# Side-chain choices for a nanobody against a Mut7-C RNAse domain protein

The site on this Mut7-C RNAse domain-containing protein from Roseivirga posed a problem of mixed chemistry. Its helices and loops placed aromatic and aliphatic side chains among acids, bases and amides, so a binder had to cover nonpolar surface while accommodating the polar groups beside it.

Target sequence: MRCSSGKIQYDSQQLAEDALIDQHIYKGFAEHQGPQNVYECRDCGYWHMTSKNAERLPRLQEMIDSGEMRKKQQASQWERRF

Starting nanobody: QVQLVESGGGLVQPGGRLRLSCAASGFDFDGYLMQWYRQSPGTERELVAAILIFTGKTDYGDSVKGRFTISRDNAKTTVYLEMNSLKPEDTATYYCSAASVDEEYWGRGTQVTVSS

Backbone model:
């Protein structure tokens, strides 16, 4: 909320990437839903998530391709119900 | 309505310890990144510690690694900061924040003063 873009500021690339992956697992986003990558903002110097015009974060792509993301999402939904 | 309420701040001597609490309500706690920031007059805010509530992954600022521990209690929707081996340089207002993809919330802050 401190960036002029209105985007959430993450203090490091690693934190932003970890948060992105966790949001995909927690929210159960389909492959093209939700944020797809992170970037360092030239205006504020912090990291943001983005869902537009972005190459997908390699770690997210690998988890999707291997089926790991779907497995984690399914496990997450089951555990949260119980 | 969202609330983040910090408590546990106070005055302590160098080498002392404190435990801060951030009680959260009004949002789905499990889906958030919870963070402790601090700021002193004349300085930029500094990330102290972060925890991804869903997985429990943590991160720490370099200046507090090994001395501070962030933890969570999901049943109470509360995040803690255990502060050990406190130094005068840790004197600051400590703020709790909650962030997700679309939303960010901040508490009012609690003062920690480390002085003889």
């Amino acid at each position: 909320m401190r960036c002029s873009s209105g985007k959430i500021q993450y203090d490091s690339q690693q934190l932003a990437e970890d948060a992105l992956i966790d949001q995909h697992i927690y929210k159960g986003f389909a492959e093209h839903q939700g944020p797809q990558n992170v970037y360092e903002c030239r205006d504020c110097g912090y990291w943001h998530m983005t869902s537009k015009n972005a190459e997908r974060l390699p770690r997210l792509q690998e988890m999707i391709d291997s089926g790991e993301m779907r497995k984690k999402q399914q496990a997450s939904q089951w555990e949260r119900r119980f | 309505q969202v609330q983040l309420v910090e408590s546990g701040g106070g005055l302590v001597q160098p080498g002392g310890r404190l435990r801060l609490s951030c009680a959260a309500s009004g949002f789905d706690f499990d889906g958030y990144l919870m963070q402790w920031y601090r700021q002193s007059p004349g300085t930029e805010r500094e990330l102290v510690a972060a925890i991804l509530i869903f997985t429990g992954k943590t991160d720490y600022g370099d200046s507090v690694k090994g001395r501070f521990t962030i933890s969570r209690d999901n049943a109470k929707t509360t995040v803690y900061l255990e502060m050990n081996s406190l130094k005068p340089e840790d004197t600051a207002t400590y703020y709790c924040s909650a962030a997700s993809v679309d939303e960010e919330y901040w508490g009012r802050g609690t003062q920690v003063t480390v002085s003889s």

Residues are numbered sequentially along each chain, not by an antibody scheme, and all substitutions are in the binder. Nothing was measured in a laboratory: every structure and outcome came from computational prediction. Each variant was built on the baseline, the best design up to that point, and compared with it.

## 1. L33D, F54V and E104Q

In the starting binder, Leu33 of CDR1 packed on target Tyr10 and Leu15, and Phe54 of CDR2 on target Ile25, Tyr26 and Ser76. Glu104 of CDR3 lay against target Met1 and Ile8, hydrogen bonding to the Met1 backbone. With these substitutions, the predicted verdict was severe impairment. No reliable pose emerged. Putting a charge on one nonpolar patch while shrinking the cover on another was a plausible cause.

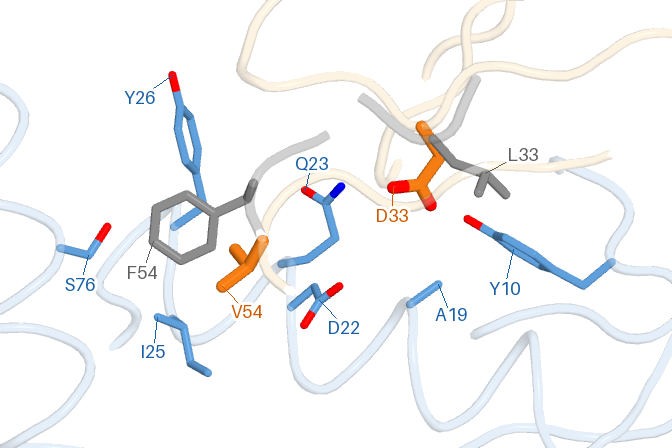
F54V and L33D near target Tyr10, Ile25 and Tyr26, with old side chains gray, new ones orange and target residues blue. The close-ups each come from a single predicted structure, whose polar contacts are dashed; a bond that most other predictions lack is treated as absent in the text.

## 2. D28R and L33V

Binder Asp28, in CDR1, hydrogen bonded to target Tyr26, while Leu33 covered target Tyr10 and Leu15. Carrying this pair, the binder was predicted to bind less well. Arg28 kept the hydrogen bond but approached the like charge of target Arg80. The shorter Val33 touched target Ala19 instead of leucine's partners, and binder Phe54 and Val101 each lost a contact. Repulsion and poorer packing may both have contributed.

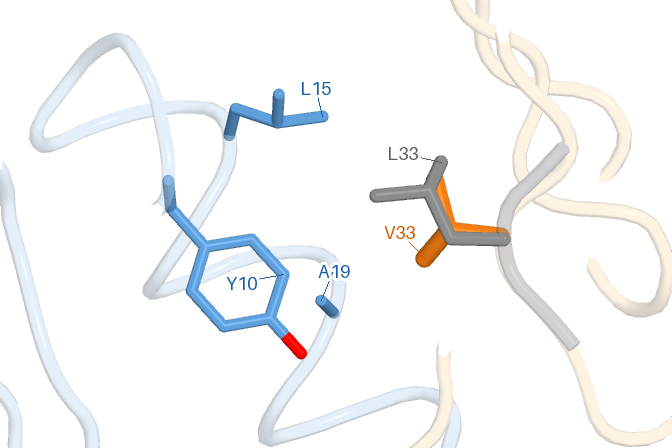
L33V with target Tyr10, Leu15 and Ala19.

## 3. L33I and V101I

This variant changed binder Leu33 along with Val101, a CDR3 residue resting on target Gln23, Pro35 and Met49. Predicted binding fell sharply. The complex could not be modelled with confidence. Both substitutions preserved hydrophobicity, so shape may have mattered, for instance isoleucine's branch next to the backbone at position 33.

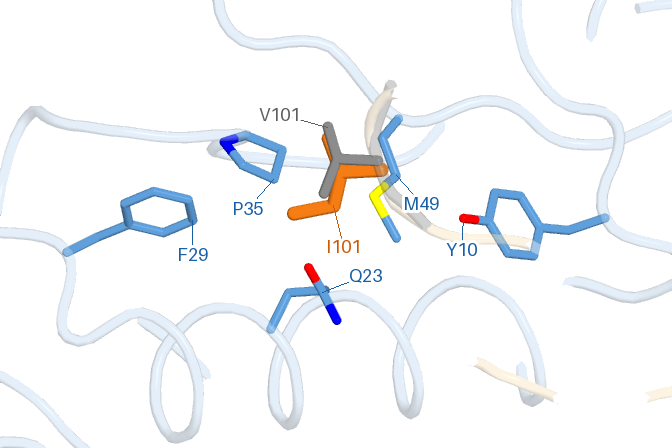
V101I laid onto the earlier design's pose, with target Gln23, Pro35 and Met49.

## 4. L33F and F54Y

Binder Leu33, over target Tyr10 and Leu15, became aromatic, and Phe54, against the target's Ile25 and Tyr26, acquired a hydroxyl. Swapping these in left a far weaker predicted binder. There was no dependable pose to inspect. A rigid ring might have crowded the space that leucine filled, although this pair alone could not assign blame.

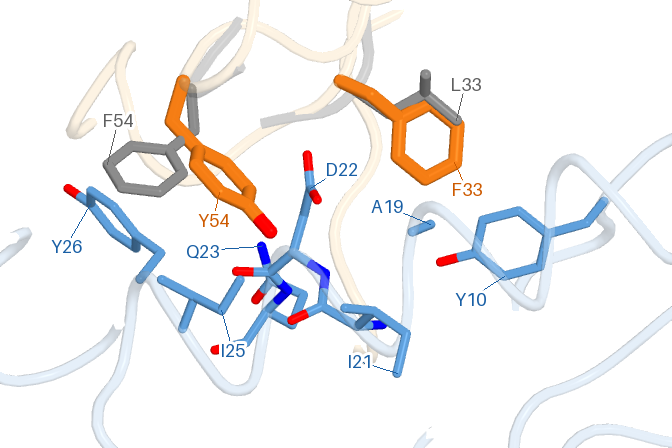
F54Y and L33F laid onto the earlier design's pose, near target Tyr10, Ile25 and Tyr26.

## 5. L52R, D59N and E104M

In CDR2, binder Leu52 lay along target Asp18, Ala19 and Asp22, and Asp59 grazed target Ser12. Glu104 held the target's N-terminal methionine. The substitutions greatly weakened predicted binding. No trustworthy pose was found. Arginine might seem suited to two aspartates, but it may have fitted poorly where leucine lay against the helix.

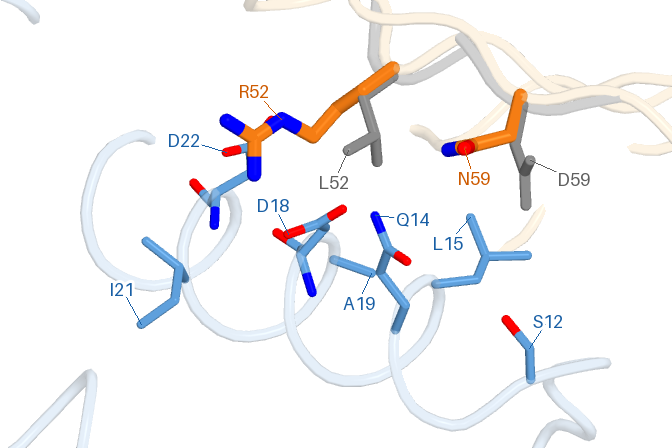
L52R and D59N laid onto the earlier design's pose, near target Ser12, Asp18, Ala19 and Asp22.

## 6. S100W and E104V

Binder Ser100, in CDR3, only brushed target Ile8, Tyr10 and Gln23, whereas Glu104 bonded to the target's Met1 backbone. The computed binding call was much weaker than the baseline. The model again settled on no convincing arrangement. Tryptophan may have been too large, and valine could not reproduce glutamate's side-chain hydrogen bond.

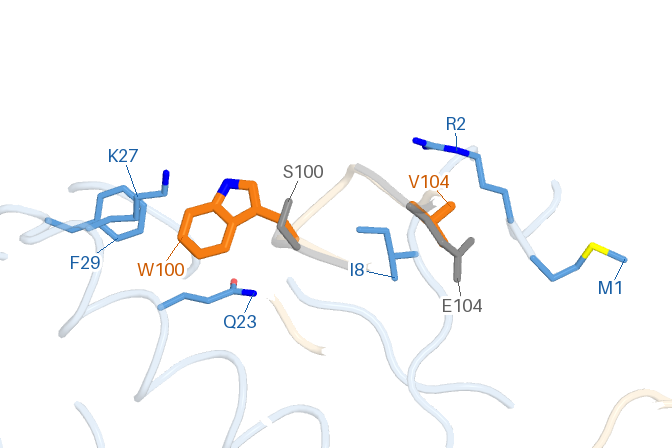
S100W and E104V with target Met1, Ile8, Gln23 and Lys27.

## 7. D30L, G31Y and D59E

In CDR1, binder Asp30 packed on target Tyr26, and the Gly31 backbone hydrogen bonded to target Gln23. Asp59 had marginal contact with target Ser12. With all three replaced, the predicted verdict was impairment. Yet Leu30 stayed on Tyr26, and Tyr31 kept the backbone bond, added another to Gln23 and packed on target Gln23, Tyr26 and Lys27. Glu59 remained peripheral. These richer contacts did not explain the decline.

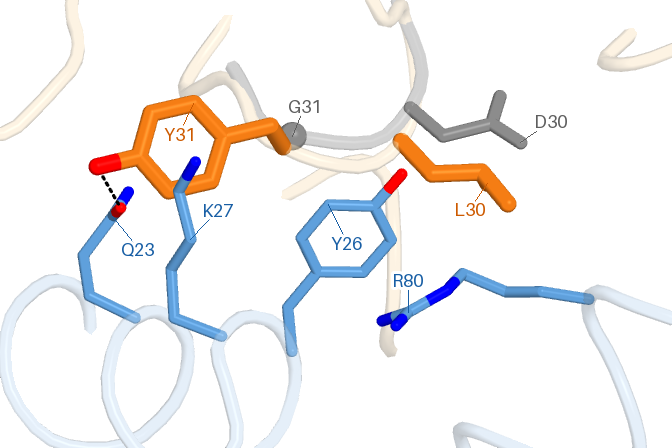
G31Y and D30L with target Gln23, Tyr26 and Lys27.

## 8. D30A and V101F

Binder Asp30 sat against target Tyr26, and Val101 against target Gln23, Pro35 and Met49. Carrying these substitutions, the binder was greatly improved in predicted binding and became the baseline. Phe101 traded Met49 for target Phe29, retained Gln23 and Pro35, and made a backbone hydrogen bond to Gln23. Ala30 stayed on Tyr26, where binder Asp28 now packed too. Aromatic packing against phenylalanine and proline was a likely benefit, though removing the acid at position 30 could have helped as well.

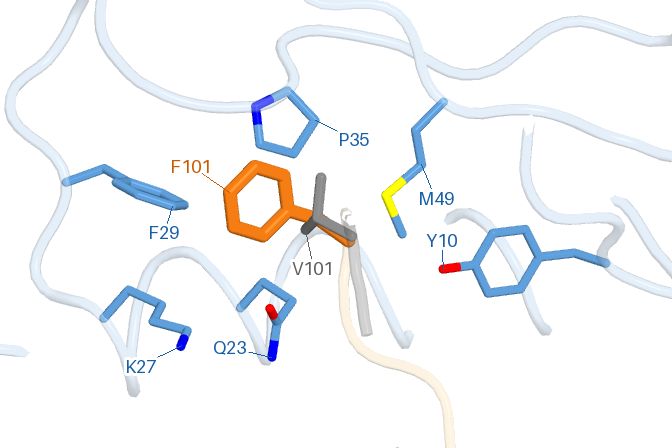
V101F with target Gln23, Phe29, Pro35 and Met49.

## 9. A30V, G31A and E104I

Binder Ala30 touched target Tyr26, Gly31 bonded to target Gln23, and Glu104 bonded to target Met1. Predicted binding dropped steeply. Val30 and Ala31 both packed on Tyr26, and the Gln23 bond survived, but Ile104 offered only packing on target Met1, Arg2 and Ile8. Framework Tyr37 lost its packing on target Asp11, and framework Arg45 its bond to target Gln9. With new contacts appearing elsewhere, this suggested an unfavorable shift of the whole binder.

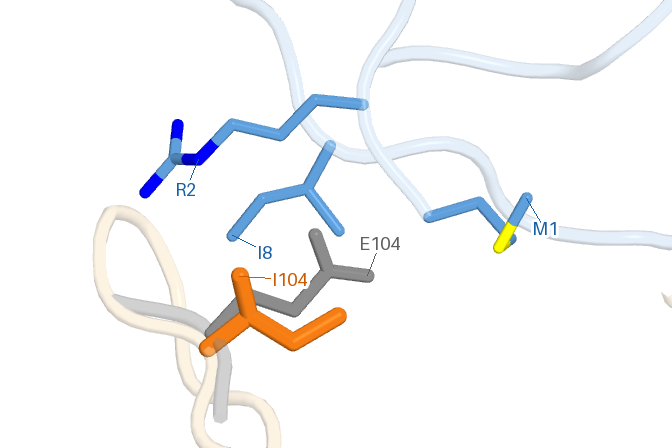
E104I with target Met1, Arg2 and Ile8.

## 10. L33I, K57I and S100Y

Binder Leu33 covered target Tyr10 and Leu15, and Lys57 of CDR2 formed a salt bridge with target Asp18, though near target Arg59. The Ser100 backbone now bonded to Tyr10. Swapping in the three substitutions left a much weaker predicted binder. Ile33 reached only Leu15, and Ile57 scarcely met Asp18. Tyr100 packed on target Gln23 and Lys27, while binder Gly31 lost its Gln23 bond and Phe101 lost its packing on Gln23 and target Phe29. The bulky tyrosine may have displaced its neighbors, compounding the lost salt bridge.

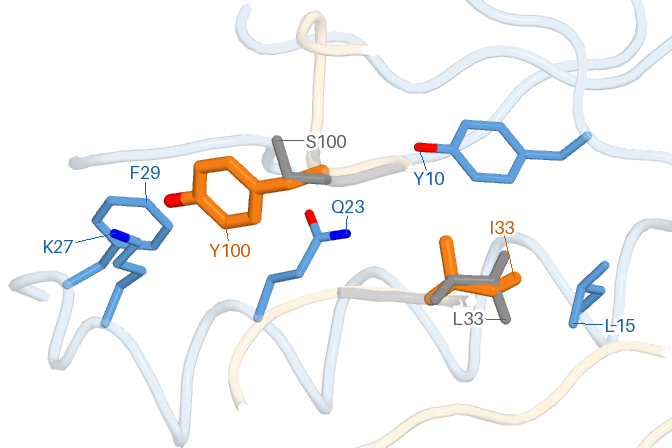
S100Y and L33I with target Tyr10, Leu15, Gln23 and Lys27.

## 11. F54Y and S100D

In the baseline, binder Phe54 packed on target Asp22, Ile25, Tyr26 and Ser76, and Ser100 made a backbone bond to target Tyr10. The pair strengthened predicted binding and was carried forward. Tyr54 kept all but the Asp22 contact and hydrogen bonded to target Glu79, while Asp100 formed a salt bridge with target Lys27. Either new polar pairing could have supplied the gain. Tyrosine's acceptance here also pointed toward L33F as the problem in variant 4, although the backgrounds differed.

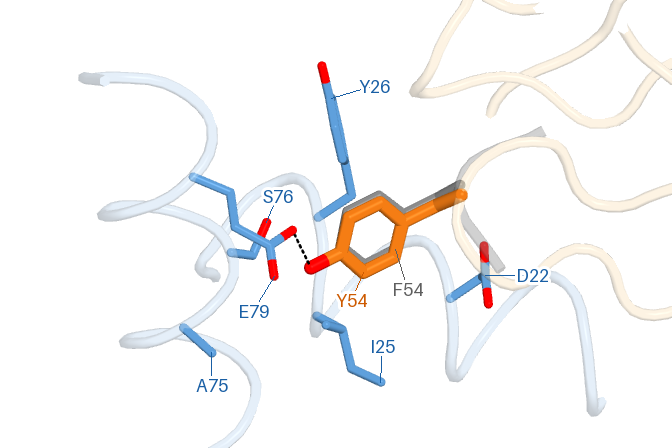
F54Y with target Ile25, Tyr26, Ser76 and Glu79.

## 12. G31D and T55L

Binder Gly31 bonded through its backbone to target Gln23, and Thr55 of CDR2 hydrogen bonded to target Asp22. The computed binding call was far weaker than the baseline. No credible pose resulted. Position 31 had now been changed in three losing variants, hinting at a need for glycine's size or flexibility, but leucine also removed a hydroxyl.

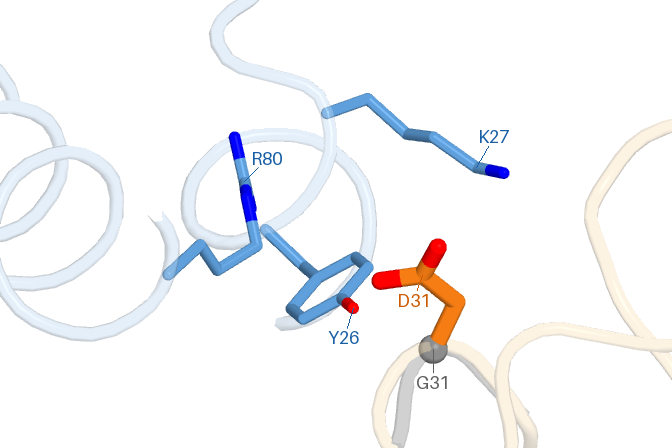
G31D laid onto the earlier design's pose, with target Tyr26, Lys27 and Arg80.

## 13. Y54W and D100G

Binder Tyr54 bonded to target Glu79, and Asp100 paired with target Lys27. With both replaced, the predicted verdict was heavy impairment. Trp54 packed on target Tyr26, Ser76 and Glu79 and bonded to Ser76, but left target Ile25. Gly100 made a backbone bond to target Tyr10 but no salt bridge, and binder Phe101 slipped from target Gln23 and Lys27 toward Met49. A loosened CDR3 was one plausible explanation.

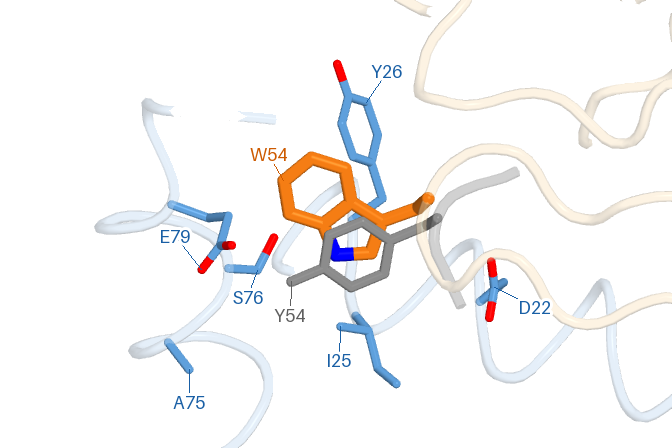
Y54W with target Ile25, Tyr26, Ser76 and Glu79.

## 14. Y54L and T55V

Binder Tyr54 and Thr55 offered hydroxyls to target Glu79 and Asp22, respectively. Carrying two aliphatic replacements, the binder was about unchanged in predicted binding, and the baseline stood. Leu54 packed on target Asp22, Ile25 and Tyr26, and Val55 on Asp22. Nonpolar contact apparently sufficed without either hydrogen bond, which suggested that Asp100 mattered in variants 11 and 13.

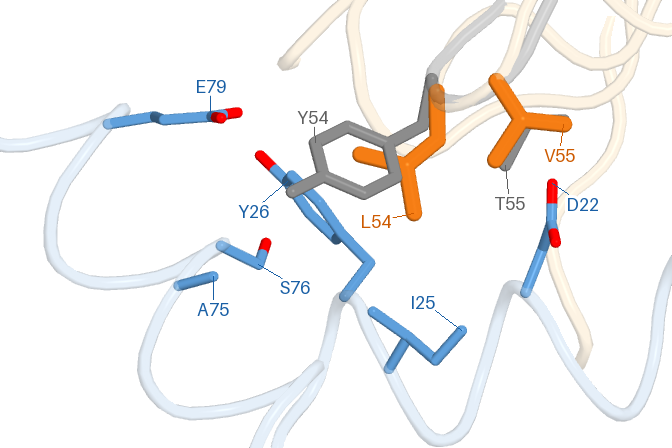
Y54L and T55V with target Asp22, Ile25, Tyr26 and Glu79.

## 15. T55S and E104A

Binder Thr55 bonded to target Asp22, while Glu104 contacted target Met1 and Ile8. Predicted binding stayed essentially put, and neither substitution was kept. Ser55 bonded to Asp22 through both backbone and side chain, Ala104 retained only Ile8, and binder Tyr54 exchanged its bond to target Glu79 for packing on Asp22. The Met1 bond therefore looked dispensable, so its loss alone probably did not explain the earlier declines.

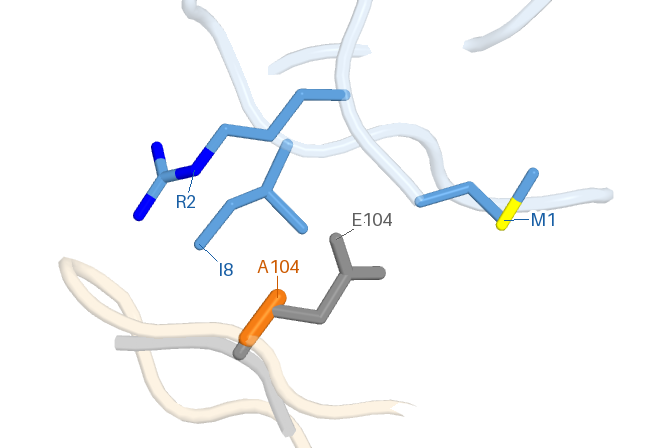
E104A with target Met1, Arg2 and Ile8.

## 16. A30G, Y32F and T55L

Binder Ala30 packed on target Tyr26, Tyr32 of CDR1 had no consistent target contact, and Thr55 bonded to target Asp22. Swapping in this set gave a stronger predicted binder and a new baseline. Gly30 only skimmed Tyr26, Phe32 still had no steady partner, Leu55 packed on Asp22, and binder Ala50 lost contact with target Leu15. These contacts did not clearly account for the gain. Leu55 was evidently tolerated, however, making G31D the likelier liability in variant 12.

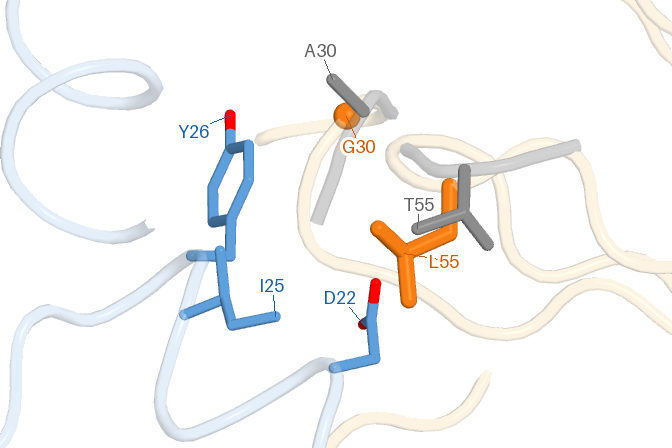
T55L and A30G with target Asp22, Ile25 and Tyr26.

## The best design and what the target favored

Variant 16 was the best overall, with a confidently modelled interface and far better predicted binding than the start. It carried D30G, Y32F, F54Y, T55L, S100D and V101F.

Final nanobody: QVQLVESGGGLVQPGGRLRLSCAASGFDFGGFLMQWYRQSPGTERELVAAILIYLGKTDYGDSVKGRFTISRDNAKTTVYLEMNSLKPEDTATYYCSAADFDEEYWGRGTQVTVSS

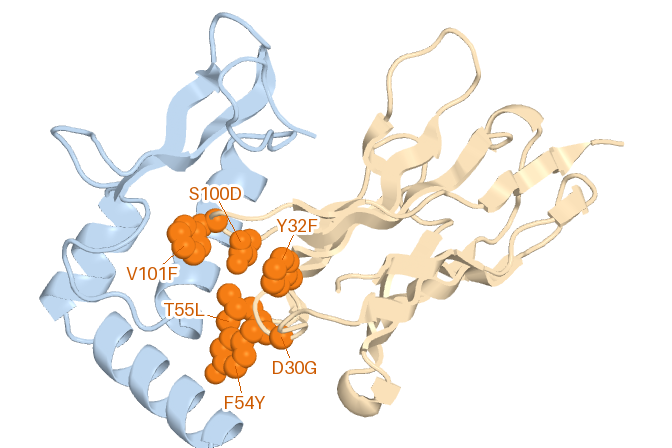
The whole final complex, with the target pale blue, the binder pale orange and side chains differing from the start as orange spheres.

Every variant combined substitutions, so preferences at single positions remained inferences. In CDR3, the predictions favored an aromatic at binder position 101 against target Gln23, Phe29 and Pro35, beside an aspartate at 100 paired with target Lys27. In CDR1, they favored a small residue at 30, glycine at 31 with its backbone bonded to target Gln23, and Leu33 over target Tyr10 and Leu15. In CDR2, tyrosine or leucine at 54 suited target Ile25 and Tyr26, and position 55 accepted a small hydroxyl or an aliphatic side chain at target Asp22.

The best design also retained binder Asp28 on target Tyr26, Leu52 along the target's Asp18 to Asp22 stretch, Lys57 paired with Asp18, and framework Tyr37 and Leu47 on target Asp11. Binder Glu104 still held target Met1, though alanine was tolerated there. The predictions argued against replacing binder Gly31 or Leu33, putting a large aromatic at 100, or introducing arginine at 28 or 52, and they did not reward added contacts for their own sake.